# A nanobody against a MerR-like DNA binding protein

The nanobody in this study covers a surface of a MerR-like DNA binding protein from Burkholderiales that combines arginine-bearing helices, a proline-rich loop and nearby strands.

Target sequence: MTTQHNTVNQDTPDRVLYRNDLSEELRVGSECIRRWMRAGKLPPPDVYVSRKTIGWRLSTLRAAGINLV

Starting nanobody: QVQLVESGGGLVQAGGSLTLSCVASGRTFSTYNMGWFRQAPGKEREFVAAITSSNGKTNYADSVKGRFTISRDDAKNTVYLQMNSLKPEETAVYYCAAYRVDDDDDDGSFELYWGQGTQVTVSS

Co-folded model of the target and the binder:
């Protein structure tokens, strides 16, 4: 059901990228992702499944200038 | 556990300014990266700004760059969001977040905590 208020900016599904997904999309290793998180090159991970399973909504990455599809 | 309490929200006219605060309690604030998200009615929560614990580096959503400034005061366990030149579309509940990447013996265990939110209303 699509009862959420969609704006013009919500043309694509707001998928979640976990650390491994982001590593694959950006073609970098997991340690690089960790370094980027510590260095502030990535926005806060806003999806939390468990202490070892965290991710970002695509919209969060895009808002921070990381343009993935 | 870390508890986060936002404050400083309110009603402001378009073009106005407002400073949000978020006070952390519990575990050591200085080891947590901090961020702000916002959620307008009927929309998903969106990223606004973040600041690291290690080097104080900031990251901003493109929509707020040049108008918003995040800062932290570790002595007061507080993160701030200075919002200038506010627009009506920035009406939302603003949430503070604390997160930490622990890369010791637990394979980089992760922590994420959210505050209860503070309402910001920007009238035109």
């Amino acid at each position: 059901m699509t009862t959420q208020h969609n704006t013009v900016n919500q043309d694509t599904p707001d998928r979640v990228l976990y650390r491994n997904d982001l590593s694959e999309e950006l073609r970098v290793g997991s340690e690089c992702i960790r370094r980027w998180m510590r260095a502030g090159k990535l926005p806060p991970p806003d999806v939390y499944v468990s202490r070892k399973t965290i991710g970002w909504r695509l919209s969060t990455l895009r808002a921070a200038g990381i343009n993935l599809v | 556990q870390v508890q986060l309490v936002e404050s400083g929200g309110g009603l402001v006219q378009a073009g106005g300014s407002l400073t949000l605060s978020c006070v952390a309690s519990g575990r050591t604030f200085s080891t947590y990266n901090m961020g702000w998200f916002r959620q307008a009615p009927g929309k998903e929560r969106e990223f606004v700004a973040a600041i690291t614990s290690s080097n104080g580096k900031t990251n901003y959503a493109d929509s707020v760059k040049g108008r918003f400034t995040i800062s932290r005061d570790d002595a007061k366990n507080t993160v701030y969001l200075q919002m200038n030149s506010l627009k009506p579309e920035e009406t939302a509940v603003y949430y503070c977040a604390a997160y930490r990447v622990d890369d010791d013996d637990d394979d980089g265990s992760f922590e994420l905590y959210w505050g209860q939110g503070t309402q910001v209303t920007v009238s035109s």

All structures and outcomes here come from computation, with nothing measured in a laboratory. Numbering runs sequentially along each chain rather than by an antibody scheme.

At the start, the nanobody's framework residues Phe37 and Phe47 rest on the target's Pro44, CDR2 lies near the target's Gly40, and CDR3 reaches from the target's Arg38 to Tyr48. Each candidate is built from the best design so far and compared with it. Substituted residues are always the nanobody's, and the partners they contact are the target's.

## 1. Position 57

Changing lysine 57 to serine in CDR2 is predicted to improve binding. The lysine lies against the target's Gly40, whereas serine only grazes Ala39. Removing a positive charge near an arginine-rich surface may help, though the contacts show no clear gain. Ser57 is carried forward.

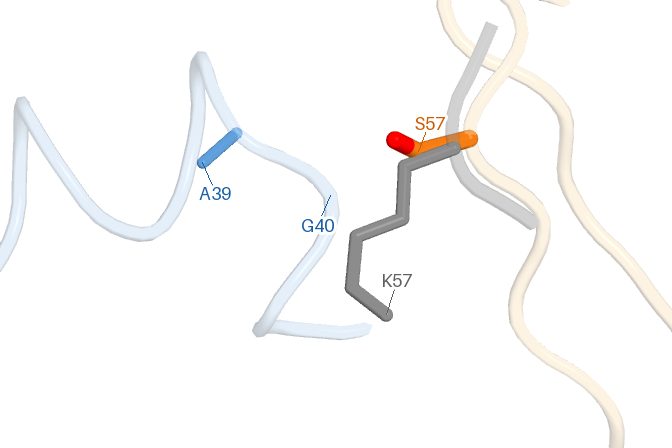
Lysine 57 to serine beside the target's Ala39 and Gly40, with the old side chain gray, the new one orange and target residues blue. Each close-up shows one of several predicted models, with close polar atoms joined by dashes; some don't hold up in repeat predictions, and the text doesn't count them.

## 2. Positions 52 and 108

With threonine 52 to proline in CDR2 and glycine 108 to asparagine in CDR3, the candidate ranks far lower. Position 52 still hardly meets the target. Asn108 hydrogen-bonds to Arg34, but the glycine's backbone bond to Arg19 disappears, as does the bond from the nanobody's Asn59 to Gly40. Either substitution could strain its loop, and neither is kept.

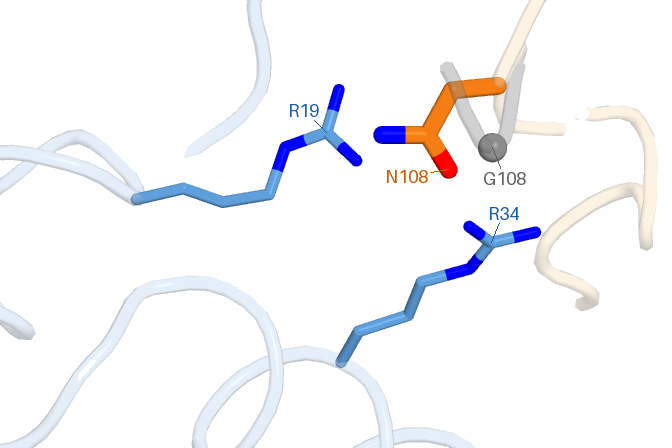
Glycine 108 to asparagine, with the target's Arg19 and Arg34.

## 3. Positions 50, 103 and 107

Alanine 50 to tryptophan, aspartate 103 to glutamate and aspartate 107 to valine are together predicted to impair binding greatly. Trp50 spreads beyond Pro44 along the target's loop, and Glu103 keeps the salt bridge to Arg38. Val107 loses a salt bridge to Lys52 and a backbone bond to Arg19. Crowding or lost charge pairing may be responsible; the set is dropped.

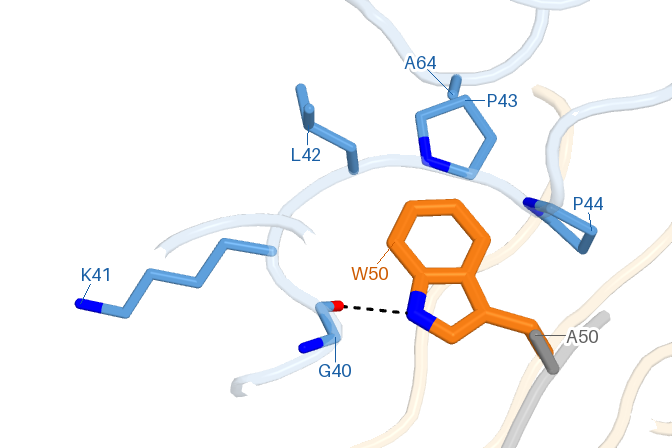
Alanine 50 to tryptophan, with the target's Gly40 through Pro44 and Ala64.

## 4. Positions 52, 59 and 106

A candidate with threonine 52 to tryptophan, asparagine 59 to threonine and aspartate 106 to glutamate ranks much lower. Trp52 packs on Gly40, Leu42 and Pro43 and bonds to the Gly40 backbone, while Thr59 gives up its predecessor's bond there and touches Ala64. Position 106 has no stable partner either way. The large ring may displace CDR2, and none of these is retained.

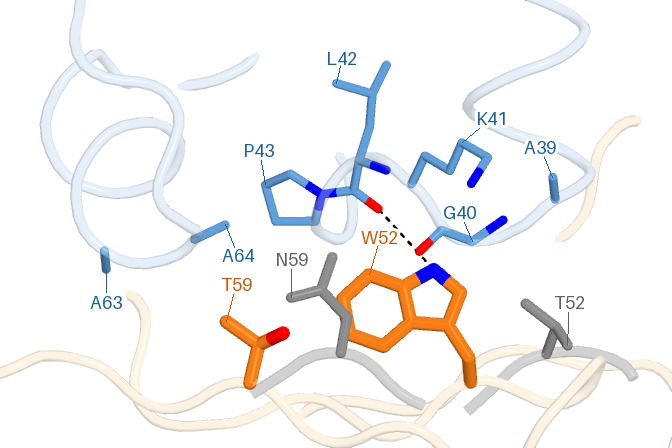
Threonine 52 to tryptophan and asparagine 59 to threonine, near the target's Gly40, Leu42, Pro43 and Ala64.

## 5. Positions 52 and 54

Threonine 52 to valine with serine 54 to glutamate ranks higher. Valine, threonine's nonpolar counterpart, settles against Arg38, Ala39 and Gly40, which threonine only brushes. Glu54 scarcely reaches Arg38, although its charge suits the neighborhood. Closer packing without added bulk is a plausible explanation, and both substitutions stay.

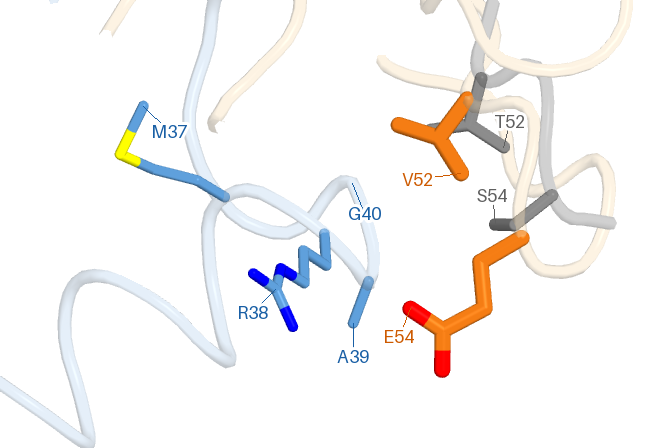
Threonine 52 to valine and serine 54 to glutamate, beside the target's Arg38, Ala39 and Gly40.

## 6. Positions 50, 103 and 108

Combining alanine 50 to tryptophan, aspartate 103 to glutamate and glycine 108 to tryptophan brings a large drop in rank. Trp50 again covers the target's loop, Glu103 pairs with both Arg34 and Arg38, and Trp108 lies on Arg19, Arg34 and Met37. However, the nanobody's Phe47 leaves Pro43, hinting that the added bulk disturbs the fit. All three are discarded.

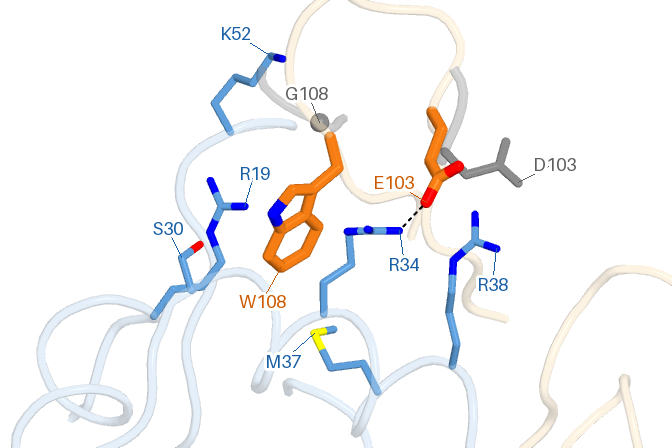
Glycine 108 to tryptophan and aspartate 103 to glutamate, near the target's Arg19, Arg34, Met37 and Arg38.

## 7. Positions 57 and 99

Serine 57 to proline and tyrosine 99 to glutamine are predicted to impair binding severely. Pro57 is as marginal a contact as serine, but the nanobody's Val52 slips off Ala39 and Gly40. In CDR3, Gln99 touches only Pro44, where tyrosine also covers Pro45. Aromatic rings stack well on prolines, so that loss may contribute. The pair is set aside.

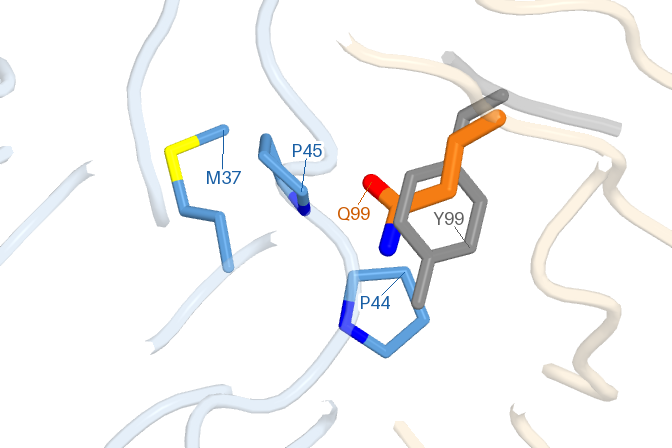
Tyrosine 99 to glutamine, with the target's Met37, Pro44 and Pro45.

## 8. Positions 101 and 109

The candidate carrying valine 101 to aspartate and serine 109 to proline ranks higher. Asp101 trades packing on Met37 for salt bridges to Arg34 and Arg38, and the nanobody's Asp106 now pairs with Arg34 too. Pro109 exchanges a hydrogen bond to Lys52 for packing on Arg51. Charge pairing and a stiffer CDR3 could both help, and both substitutions are adopted.

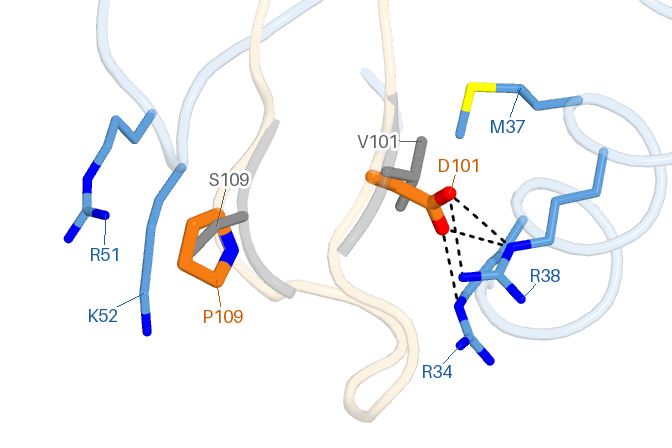
Valine 101 to aspartate and serine 109 to proline, near the target's Arg34, Arg38, Arg51 and Lys52.

## 9. Positions 52 and 112

Valine 52 to tyrosine plus leucine 112 to alanine ranks far lower. Tyr52 bonds to the Leu42 backbone but abandons Arg38 and Ala39, while Ala112 keeps Tyr48 and loses Asp46. The nanobody's Asp101 also parts from Arg38. Position 52 again seems ill suited to a large ring, though the alanine may share the blame. Neither is kept.

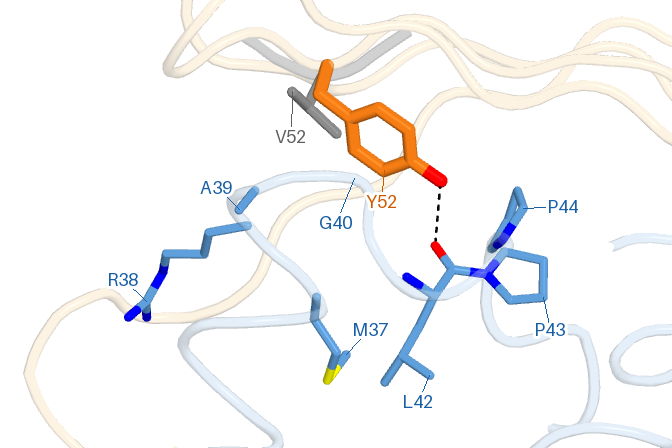
Valine 52 to tyrosine, with the target's Arg38, Ala39, Gly40 and Leu42.

## 10. Positions 103, 109 and 110

Aspartate 103 to threonine, proline 109 to glutamate and phenylalanine 110 to glutamate are predicted to weaken binding sharply. Thr103 loses the Arg38 salt bridge. Glu109 and Glu110 pair with Arg51 and Arg19 respectively, but the phenylalanine's packing on Pro45 and Tyr48 is gone. New charge pairs apparently cannot offset these losses, and the candidate is dropped.

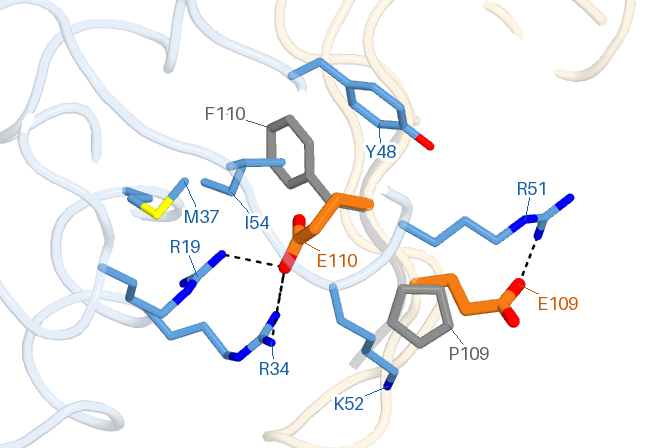
Phenylalanine 110 to glutamate and proline 109 to glutamate, near the target's Arg19, Tyr48, Arg51 and Ile54.

## 11. Positions 103 and 110

With aspartate 103 to tyrosine and phenylalanine 110 to alanine, the rank falls steeply. Tyr103 lies against Arg38 without a salt bridge. Ala110 retains Ile54 and the backbone bond to Arg51 but loses Pro45 and Tyr48. As in candidate 10, an acid and a ring vanish together, so their effects cannot be separated. Both changes are discarded.

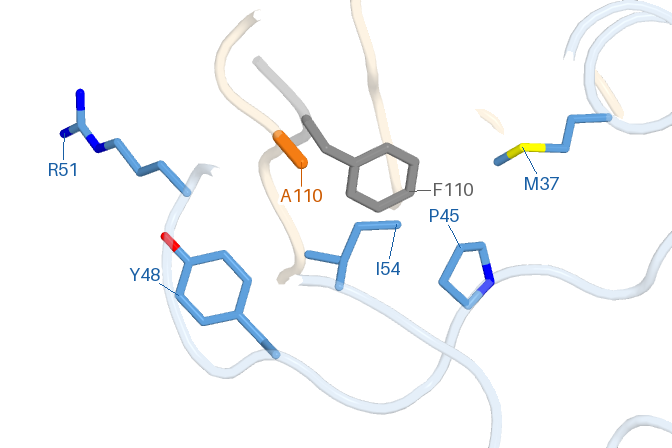
Phenylalanine 110 to alanine, with the target's Pro45, Tyr48, Arg51 and Ile54.

## 12. Position 110

Phenylalanine 110 to tyrosine leaves the rank essentially unchanged. The ring still packs on Pro45, Tyr48 and Ile54 and adds Met37, while a hydrogen bond to the Pro45 backbone replaces one to Tyr48. The site appears to accept either ring, and Phe110 remains in the best design so far.

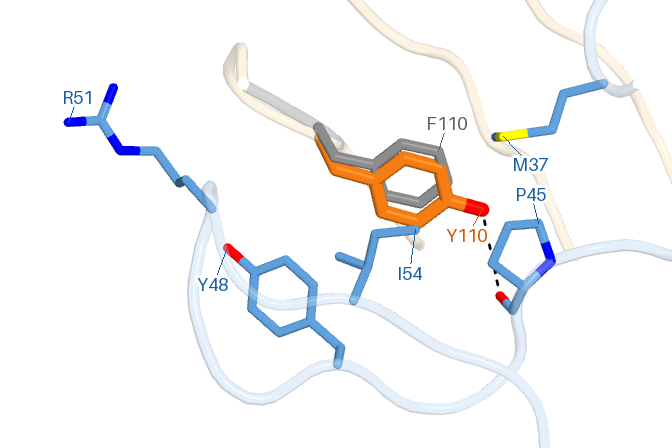
Phenylalanine 110 to tyrosine, with the target's Met37, Pro45, Tyr48 and Ile54.

## 13. Positions 99, 104 and 109

Tyrosine 99 to phenylalanine, aspartate 104 to glycine and proline 109 to aspartate give a candidate that ranks lower. Phe99 still covers both prolines, Gly104 bonds to Arg34 through its backbone, and Asp109 pairs with Arg51 and Lys52. The nanobody's Asp101 swaps Arg38 for Arg19. These contacts do not clearly explain the decline, and nothing is retained.

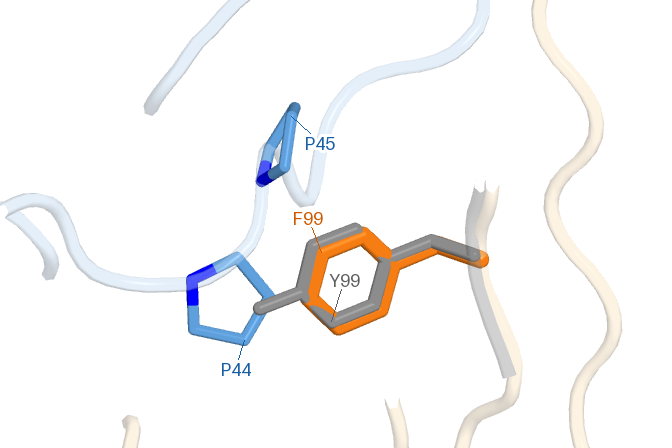
Tyrosine 99 to phenylalanine, against the target's Pro44 and Pro45.

## 14. Positions 99, 101 and 109

Tyrosine 99 to phenylalanine, aspartate 101 to valine and proline 109 to aspartate rank far lower as a set. Phe99 and Asp109 behave as in candidate 13. Val101 packs on Arg34 and Met37 but forfeits the salt bridges, and the nanobody's Asp106 loses its pairing with Arg34. The steeper fall suggests that the acid at 101 matters. The set is rejected.

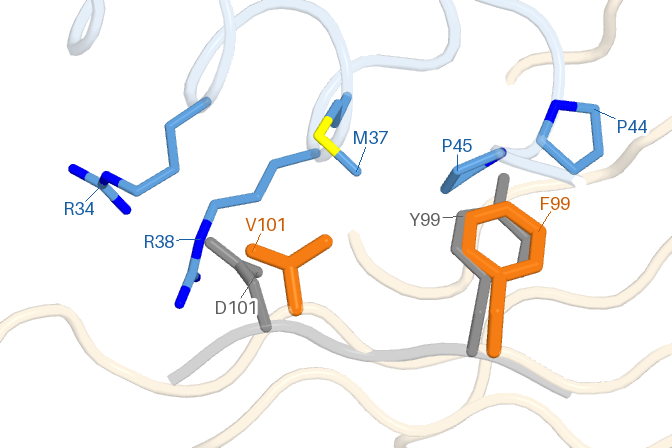
Tyrosine 99 to phenylalanine and aspartate 101 to valine, near the target's Arg34, Arg38, Pro44 and Pro45.

## 15. Positions 106 and 112

Aspartate 106 to asparagine with leucine 112 to valine is predicted to impair binding. Asn106 hydrogen-bonds to Glu31 and Arg34, relieving a like-charge encounter with the former but losing the salt bridge to the latter. Val112 keeps Tyr48 but not Asp46. The salt bridge may be worth more than the repulsion costs; neither change stays.

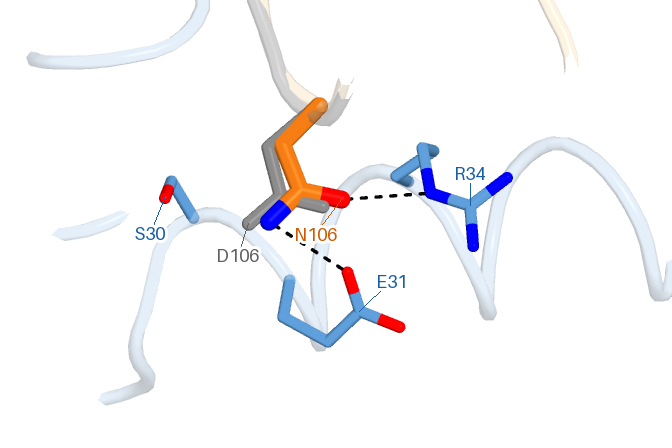
Aspartate 106 to asparagine, with the target's Ser30, Glu31 and Arg34.

## 16. Positions 102, 110 and 112

Aspartate 102 to isoleucine, phenylalanine 110 to tyrosine and leucine 112 to methionine together rank higher. Ile102 gives up backbone bonds to Arg34 and Arg38 and only skims Arg51. Tyr110 leaves Pro45 and packs on Arg19, Met37 and Ile54, while Met112 holds Tyr48 without Asp46. The nanobody's Glu54 gains a salt bridge to Arg38. Tyrosine alone is neutral, so the gain presumably involves the other substitutions. All three are kept.

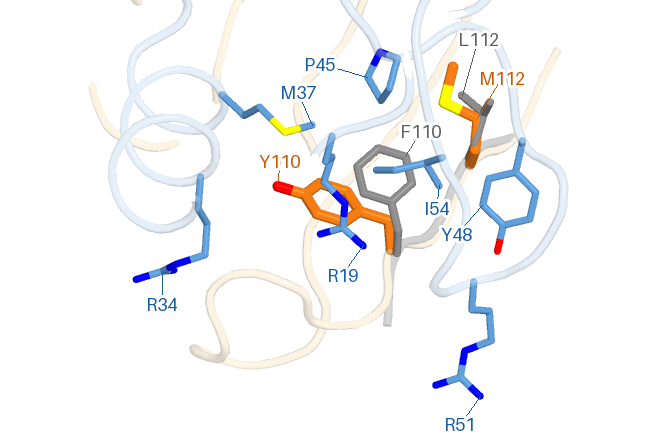
Phenylalanine 110 to tyrosine and leucine 112 to methionine, near the target's Arg19, Met37, Tyr48 and Ile54.

## What the predictions favor

Candidate 16 is the best overall, ranking far higher than the start with a confidently predicted interface. It carries Val52, Glu54, Ser57, Asp101, Ile102, Pro109, Tyr110 and Met112.

Final nanobody: QVQLVESGGGLVQAGGSLTLSCVASGRTFSTYNMGWFRQAPGKEREFVAAIVSENGSTNYADSVKGRFTISRDDAKNTVYLQMNSLKPEETAVYYCAAYRDIDDDDDGPYEMYWGQGTQVTVSS

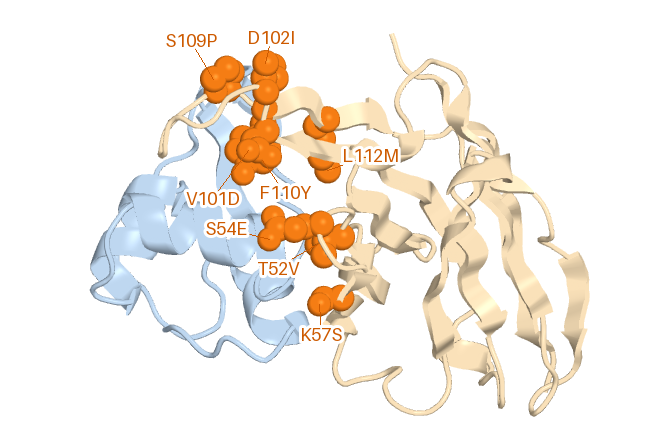
The final complex, with the target pale blue, the nanobody pale orange and side chains that differ from the start as orange spheres.

The predictions favor nonpolar cover for the target's prolines, supplied by the nanobody's Phe37, Phe47 and Tyr99, and acids at 54, 101 and 106 facing the target's Arg34 and Arg38. They favor phenylalanine or tyrosine at nanobody position 110, near the target's Ile54, with leucine or methionine at 112 against its Tyr48. Compact side chains suit nanobody positions 50, 52 and 57, while Gly108 and Pro109 fit beside the target's Arg19 and Arg51 respectively.

Most substitutions come in groups, so the cautions are inferences. The predictions disfavor large rings at nanobody positions 50 and 52, replacing Gly108, removing the ring at 99 or 110, and neutralizing the acids at 101, 103 or 106. Extra contacts or salt bridges alone do not ensure better predicted binding.